# Mutating a nanobody against a MoaD/ThiS family protein

The starting design was a nanobody modelled against a MoaD/ThiS family protein from a Chloroflexota bacterium. All structures and binding outcomes here were computed, not measured.

Target: MEAQTMMVNVRLSADMANILGKPRLTVPLEQDATVADLITILREQHPALQQNLNHVVPIISGHHASPTQQLSAGQEVALLRPIAGG

Starting nanobody: QVQLQESGGGLVQPGGSLRLSCAASGSTSGILNMGWYRQVPGKERELVATISSGGRKRFADSARGRFTISRGNAKNTVYLQMNNLKPEDTAVYYCWSLYASIYFQETWGQGTQVTVSS

Predicted complex (target, then binder):
Amino acid sequence: MEAQTMMVNVRLSADMANILGKPRLTVPLEQDATVADLITILREQHPALQQNLNHVVPIISGHHASPTQQLSAGQEVALLRPIAGG
Amino acid sequence: QVQLQESGGGLVQPGGSLRLSCAASGSTSGILNMGWYRQVPGKERELVATISSGGRKRFADSARGRFTISRGNAKNTVYLQMNNLKPEDTAVYYCWSLYASIYFQETWGQGTQVTVSS
């Protein structure tokens, strides 16, 4: 079984963008990878974001994405903070 | 919330094997990915292996080919089979879990020591 990769775009919330010095990432994932897999890989590739990634809501096409939702090549996932004020 | 408890660590000779187990308890219905990280004193915690709720496995390069990861059915238990152990595998091994309700959260176990020494 050969692994195939797809590239997914991630838009970072301001706190994470400040930590990495850039507002966006392109992340290679295996085919059929889910939102949960994306979060897991981001934690691995960017240890400085681990605390920030503990409390994010993934948004795809303006909607909350299910943790088990499969991702598609070229898709953008926005990682937002929960409600401000807390 | 979710609590994780590791077991199976110990002292083993180079070339030997160990099987680590981790059991999750508490509010386990939202558990998604589980896995294992390890930490050598003075260094950052590093990935060893993860397994998704659908069974997709990922391994650090140092573990690929020597370790296998599996997950019990329905399941709140993850296992790491470590074969052909080397002194460089000596570390505290932490169980890790990603879970979600409204947003993603992680939790960690207390750690189990693995020592590989001749």
């Amino acid at each position: 079984m050969e692994a195939q990769t797809m590239m997914v775009n991630v838009r970072l919330s301001a706190d994470m963008a400040n930590i990495l010095g850039k507002p966006r990432l392109t992340v290679p994932l295996e085919q059929d990878a889910t939102v949960a897999d994306l979060i897991t890989i981001l934690r691995e590739q960017h240890p400085a974001l681990q605390q920030n990634l503990n409390h994010v809501v993934p948004i795809i096409s303006g909607h909350h994405a299910s943790p088990t939702q499969q991702l598609s090549a070229g898709q953008e996932v926005a990682l937002l903070r929960p409600i401000a004020g807390g | 919330q979710v609590q994780l408890q590791e077991s199976g660590g110990g002292l083993v000779q180079p070339g030997g094997s160990l099987r680590l187990s981790c059991a999750a308890s508490g509010s386990t219905s939202g558990i998604l990915n589980m896995g294992w990280y390890r930490q050598v004193p003075g260094k950052e915690r590093e990935l060893v292996a993860t397994i998704s709720s659908g069974g997709r496995k990922r391994f650090a390069d140092s573990a690929r080919g020597r370790f296998t990861i599996s997950r019990g059915n329905a399941k709140n238990t993850v296992y790491l089979q470590m074969n052909n152990l080397k002194p460089e595998d000596t570390a505290v091994y932490y169980c890790w879990s990603l879970y979600a309700s409204i947003y993603f959260q992680e939790t960690w176990g207390q750690g189990t020591q693995v020592t590989v020494s001749s």

Residues are numbered sequentially along each chain, not by an antibody scheme. The nanobody sat across the target helix carrying A36, D37, T40 and E44, which it met with all three CDRs and framework L47. CDR3 also reached the target's H55–P58 strand and nearby P67. Each variant was built on, and compared with, the best design so far, the incumbent.

## 1. N33Y

N33Y, in CDR1, scored below the starting design. The asparagine had hydrogen-bonded to target D37 and T40, and the tyrosine variant could not be placed reliably. A bulky ring probably cannot reproduce those short-range bonds against the helix.

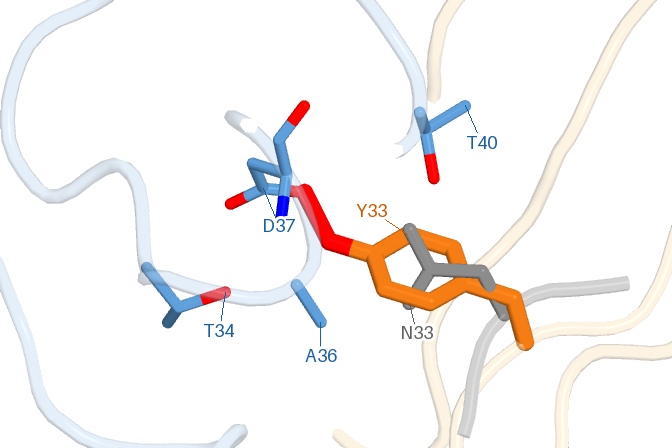
N33Y near target D37 and T40, with the old side chain gray, the new one orange and target residues blue. Each close-up shows one of several predicted models, with close polar atoms joined by dashes; the text follows the consensus of the predictions, so the two can differ.

## 2. R58V and Y103W

Combining R58V in CDR2 with Y103W in CDR3 was predicted to weaken binding. R58 had rested on target I41 and formed a salt bridge with E44, while Y103 lay against target H55, V57 and P82. The new pose was uncertain, so either the lost charge or the larger ring could have been responsible.

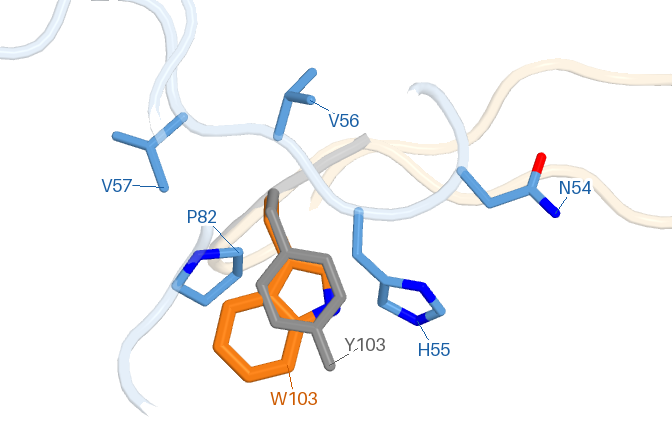
Y103W beside target H55, V57 and P82.

## 3. R58V and F104L

R58V with F104L was disfavored by the calculation. F104, in CDR3, had nestled among target V35, A36, I39, P58 and P67, its backbone bonded to that of V56. No dependable pose emerged. Leucine may fill this hydrophobic pocket less fully, but the salt bridge to target E44 was sacrificed too.

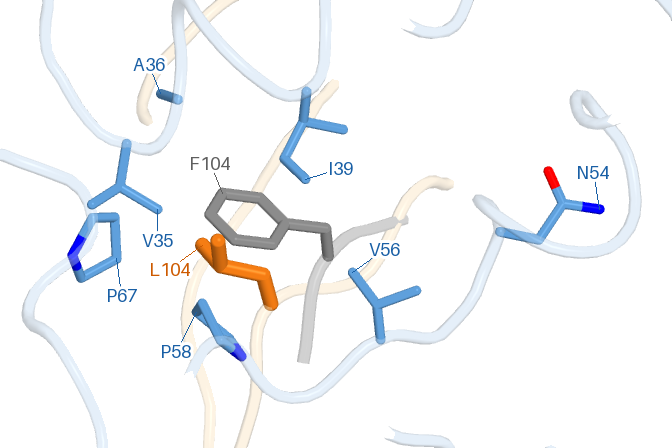
F104L among target V35, I39, P58 and P67.

## 4. L32I and R58S

The L32I and R58S variant came out behind in the prediction. L32, in CDR1, had touched target A36 and P67, and the variant's placement was unclear. Isoleucine branches closer to the backbone and might fit differently, while serine cannot replace arginine's reach or charge.

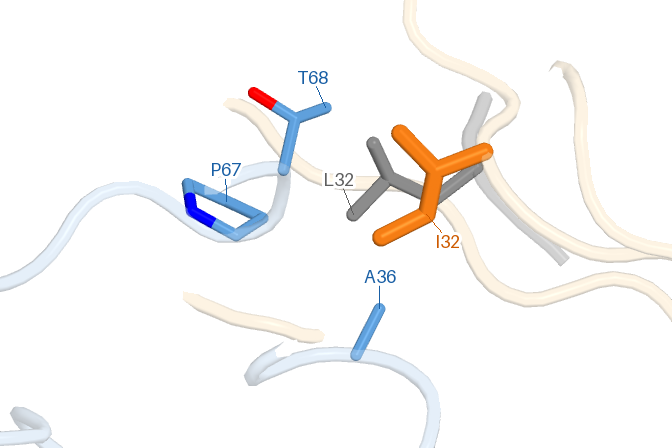
L32I next to target A36 and P67.

## 5. W96R and Y103D

Together, the CDR3 mutations W96R and Y103D scored far below the incumbent. W96 had covered target T40, and Y103 had leaned on the target's strand. Replacing both rings with charged groups plausibly cost packing and made desolvation harder, though the model gave no trustworthy pose to check.

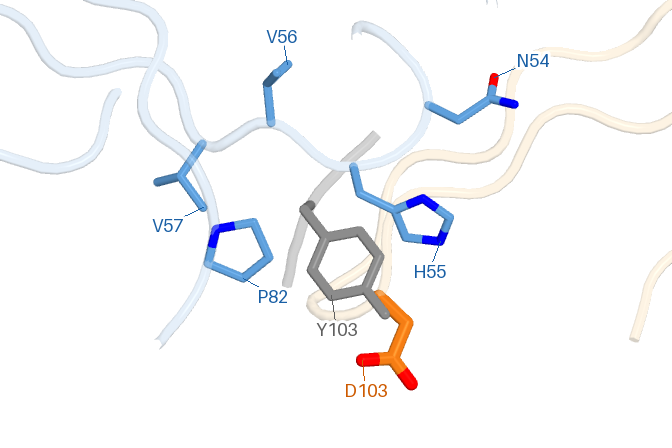
Y103D near target H55, V57 and P82, with the variant laid onto the earlier design's pose.

## 6. Y103N

On its own, Y103N was predicted to weaken binding. The binding mode became uncertain, but this time the loss belonged to one position. Target H55, V57 and P82 seemed to prefer tyrosine's broad face to a small amide.

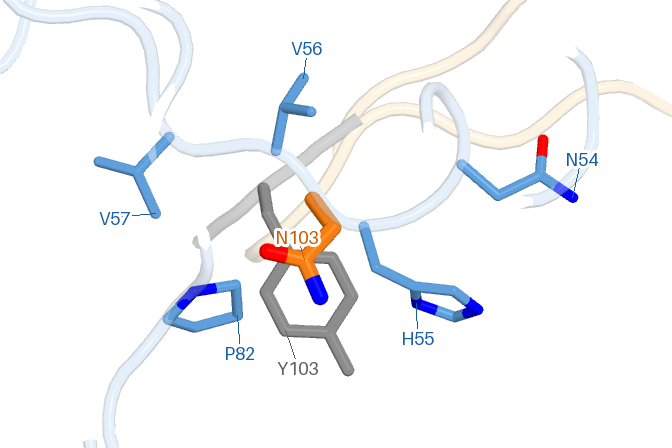
Y103N against target H55, V57 and P82.

## 7. N33S and S52G

The calculation disfavored N33S paired with S52G. N33 had bonded to target D37 and T40, whereas S52, in CDR2, only grazed D37. Serine may be too short to keep asparagine's bonds, and glycine may loosen the loop. With no settled pose, both remained guesses.

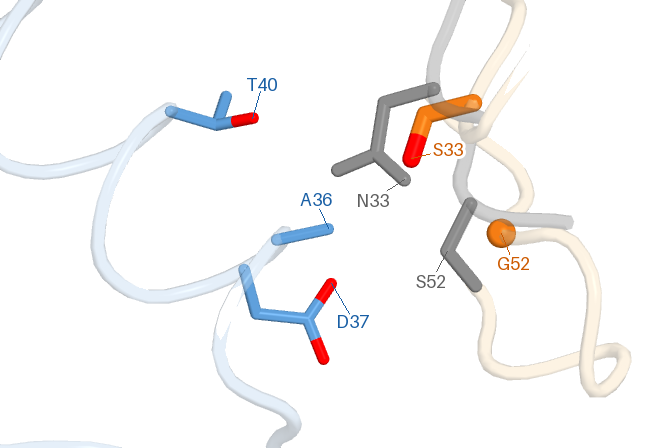
N33S and S52G near target D37 and T40.

## 8. A100Y

A100Y, in CDR3, scored far above the starting design and became the incumbent. Alanine had reached only target P67, while tyrosine lay against both P58 and P67. Aromatic faces pack well on proline rings, so the gain probably came from covering surface that a methyl group had left open.

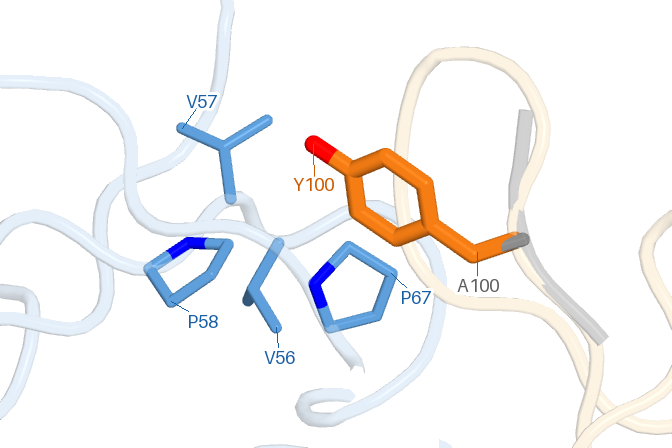
A100Y beside target P58 and P67.

## 9. E106T

E106T, in CDR3, scored about level with the incumbent and was not kept. Glutamate had formed a salt bridge with target R43, along with a backbone hydrogen bond to N54. Threonine still rested on R43 and hydrogen-bonded to N54, which apparently made up for the missing charge.

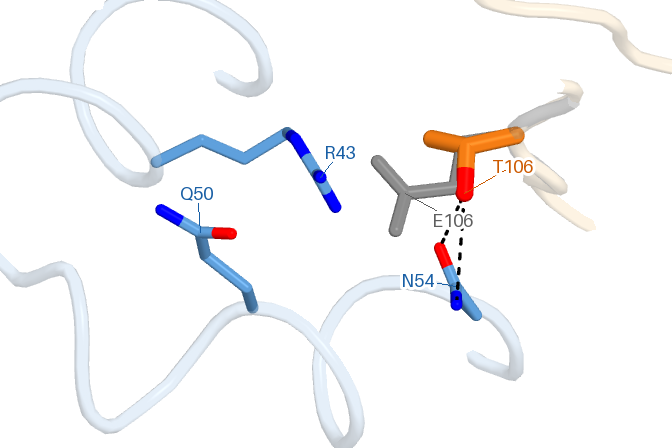
E106T near target R43 and N54.

## 10. K57I and E106T

K57I with E106T left the prediction essentially unchanged, and the incumbent stayed. Position 57, in CDR2, made no lasting target contact as either residue. T106 hydrogen-bonded to both target R43 and N54, again suggesting that a hydroxyl could stand in for the carboxylate.

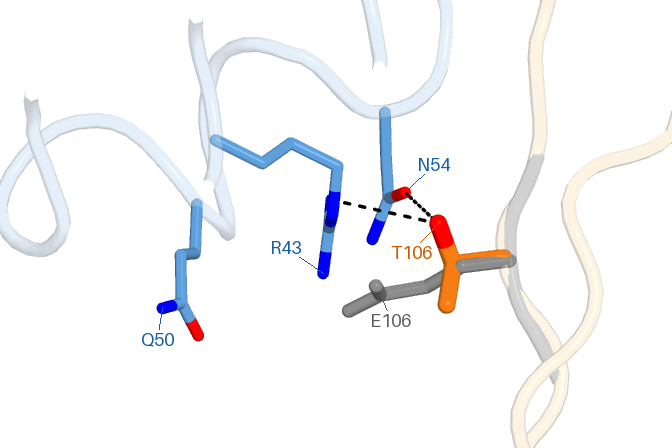
E106T with target R43, Q50 and N54.

## 11. G30S and E106T

G30S with E106T came out ahead in the prediction, and both were carried forward. T106 packed against target R43 and bonded to N54, and the nanobody's Q105 newly touched target H55. Since E106T alone had been neutral, the gain pointed to G30S or the combination. Neither residue at position 30 held a target contact, so the contacts did not readily explain it, although serine might steady CDR1.

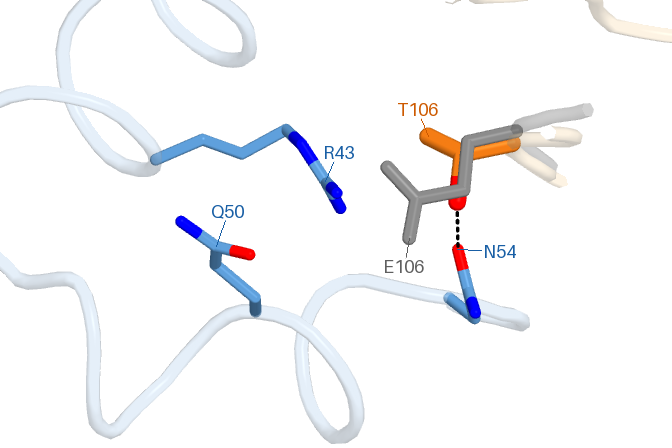
E106T alongside target R43 and N54.

## 12. L98K

L98K, in CDR3, was predicted to weaken binding sharply. Leucine had sat on target A36 and I39, and the lysine variant found no convincing pose. These nonpolar side chains offer nothing to compensate a buried positive charge, which was the likely problem.

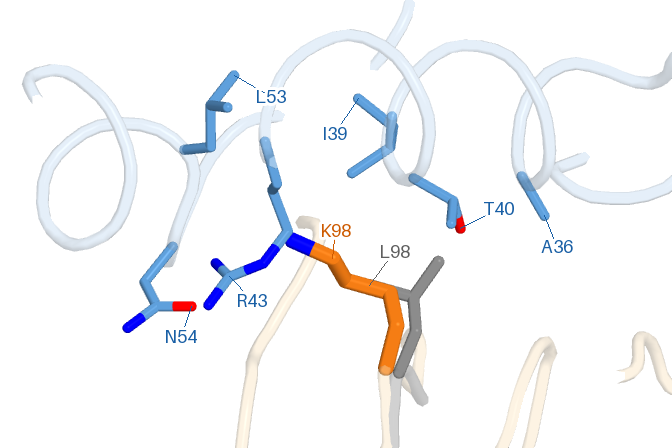
L98K near target A36, I39 and R43, with the variant laid onto the earlier design's pose.

## 13. L32I and Y100N

With L32I and Y100N, the design fell far behind in the prediction. In the incumbent, L32 touched target A36 and P67, while Y100 covered P58 and P67 and hydrogen-bonded to H64. The variant's pose was unresolved. Losing the ring was the natural suspect given A100Y, but L32I may have contributed.

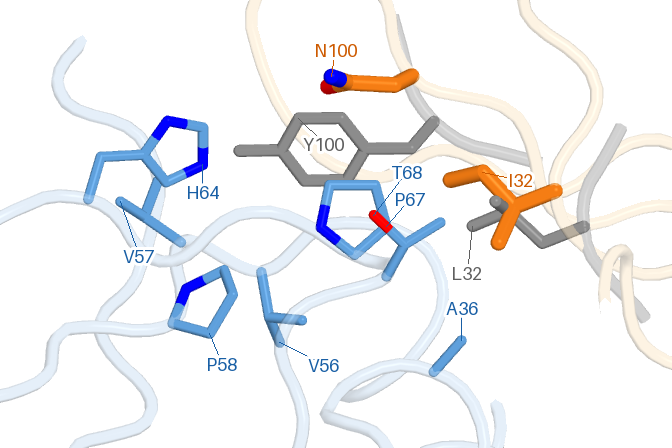
Y100N and L32I near target A36, P58, H64 and P67.

## 14. R56Y and F104Y

R56Y with F104Y was strongly disfavored by the calculation. R56, in CDR2, had formed salt bridges with target E30 and D37 and bonded to the backbone of Q31 and D32. Tyrosine merely rested on E30 and I41.

Y104 stayed in the pocket but lost target A36 and V56, along with the backbone bonds to H55 and V56. The nanobody's Y100, Y103 and Q105 also lost contacts, as though the added hydroxyl had displaced CDR3. With both sites disrupted, neither mutation could be singled out.

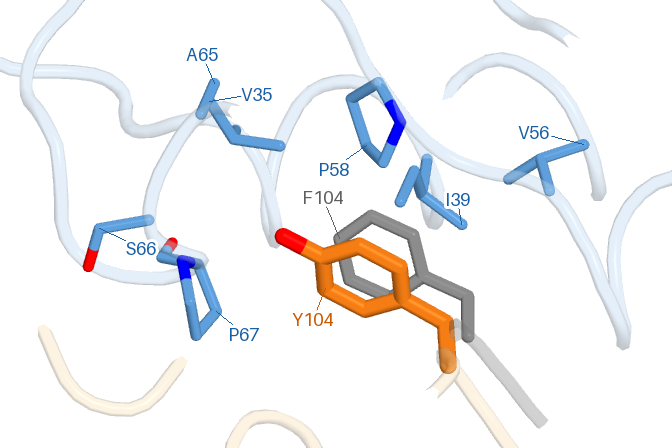
F104Y among target V35, I39, V56, P58 and P67.

## 15. S101L and T106S

The CDR3 pair S101L and T106S was favored by the calculation and became the incumbent. Serine at 106 gave up threonine's packing on target R43 but hydrogen-bonded to it, and kept the bonds to N54. The nanobody's Q105 left target H55, and position 101 had no persistent contact before or after. The new hydrogen bond may have helped, but an indirect effect of leucine could not be excluded.

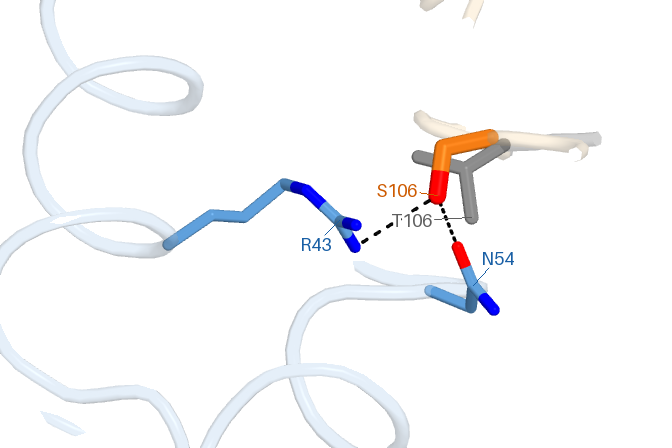
T106S next to target R43 and N54.

## 16. Y100S

Y100S scored far below the incumbent and was discarded. Serine kept target P67 but lost P58. The nanobody's Y103 and F104 both stopped packing on target V56, and F104 lost its backbone bond to H55. New contacts from Q105 to target H55 and from S106 to the N54 backbone did not compensate. The ring at 100 thus appeared to seat the neighboring loop as well as cover the prolines.

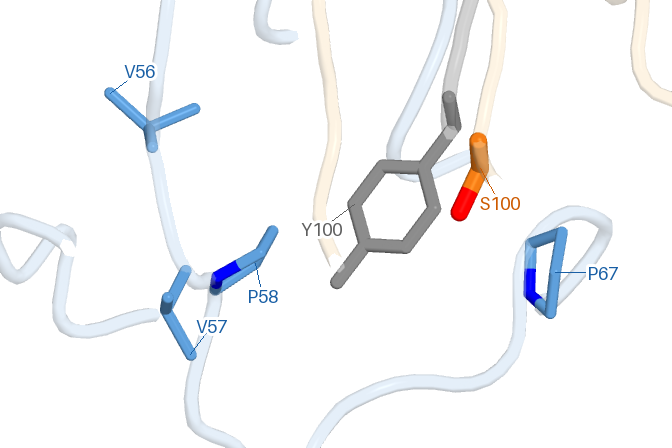
Y100S beside target V56, P58 and P67.

## The resulting design

The best design carried G30S, A100Y, S101L and E106S. It scored far above the start, and its interface was modelled with confidence.

Final nanobody: QVQLQESGGGLVQPGGSLRLSCAASGSTSSILNMGWYRQVPGKERELVATISSGGRKRFADSARGRFTISRGNAKNTVYLQMNNLKPEDTAVYYCWSLYYLIYFQSTWGQGTQVTVSS

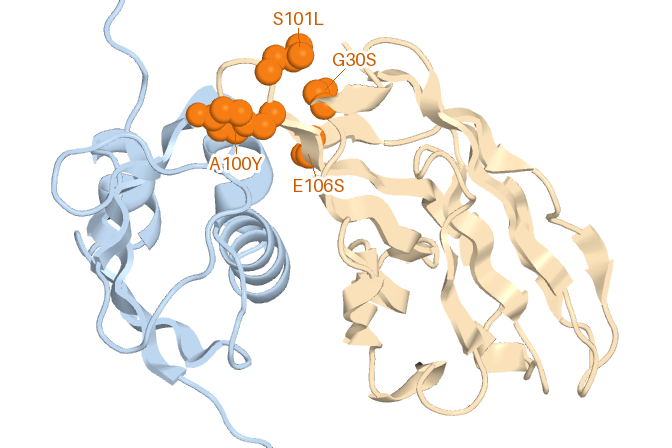
The whole final complex, with the target pale blue, the binder pale orange and side chains that differ from the start as orange spheres.

## What this target wants

The predictions favored hydrophobic and aromatic CDR3 side chains over the surface between the target's helix and strand. The clearest preferences were tyrosine at 100 on target P58 and P67, leucine at 98 on A36 and I39, and tyrosine at 103 along the strand. F104 filled the pocket and paired with the strand's backbone, while W96 and L32 added packing, though these were only ever changed alongside other residues.

Along the helix, the favored designs kept N33 bonded to target D37 and T40, with R56 and R58 meeting the acidic E30, D37 and E44. The arginines, too, were only tested in paired mutations. At 106, a small hydroxyl side chain facing target R43 and N54 sufficed without a salt bridge.

The calculations argued against lysine at 98, small side chains at 100 or 103, and a bulky ring at 33.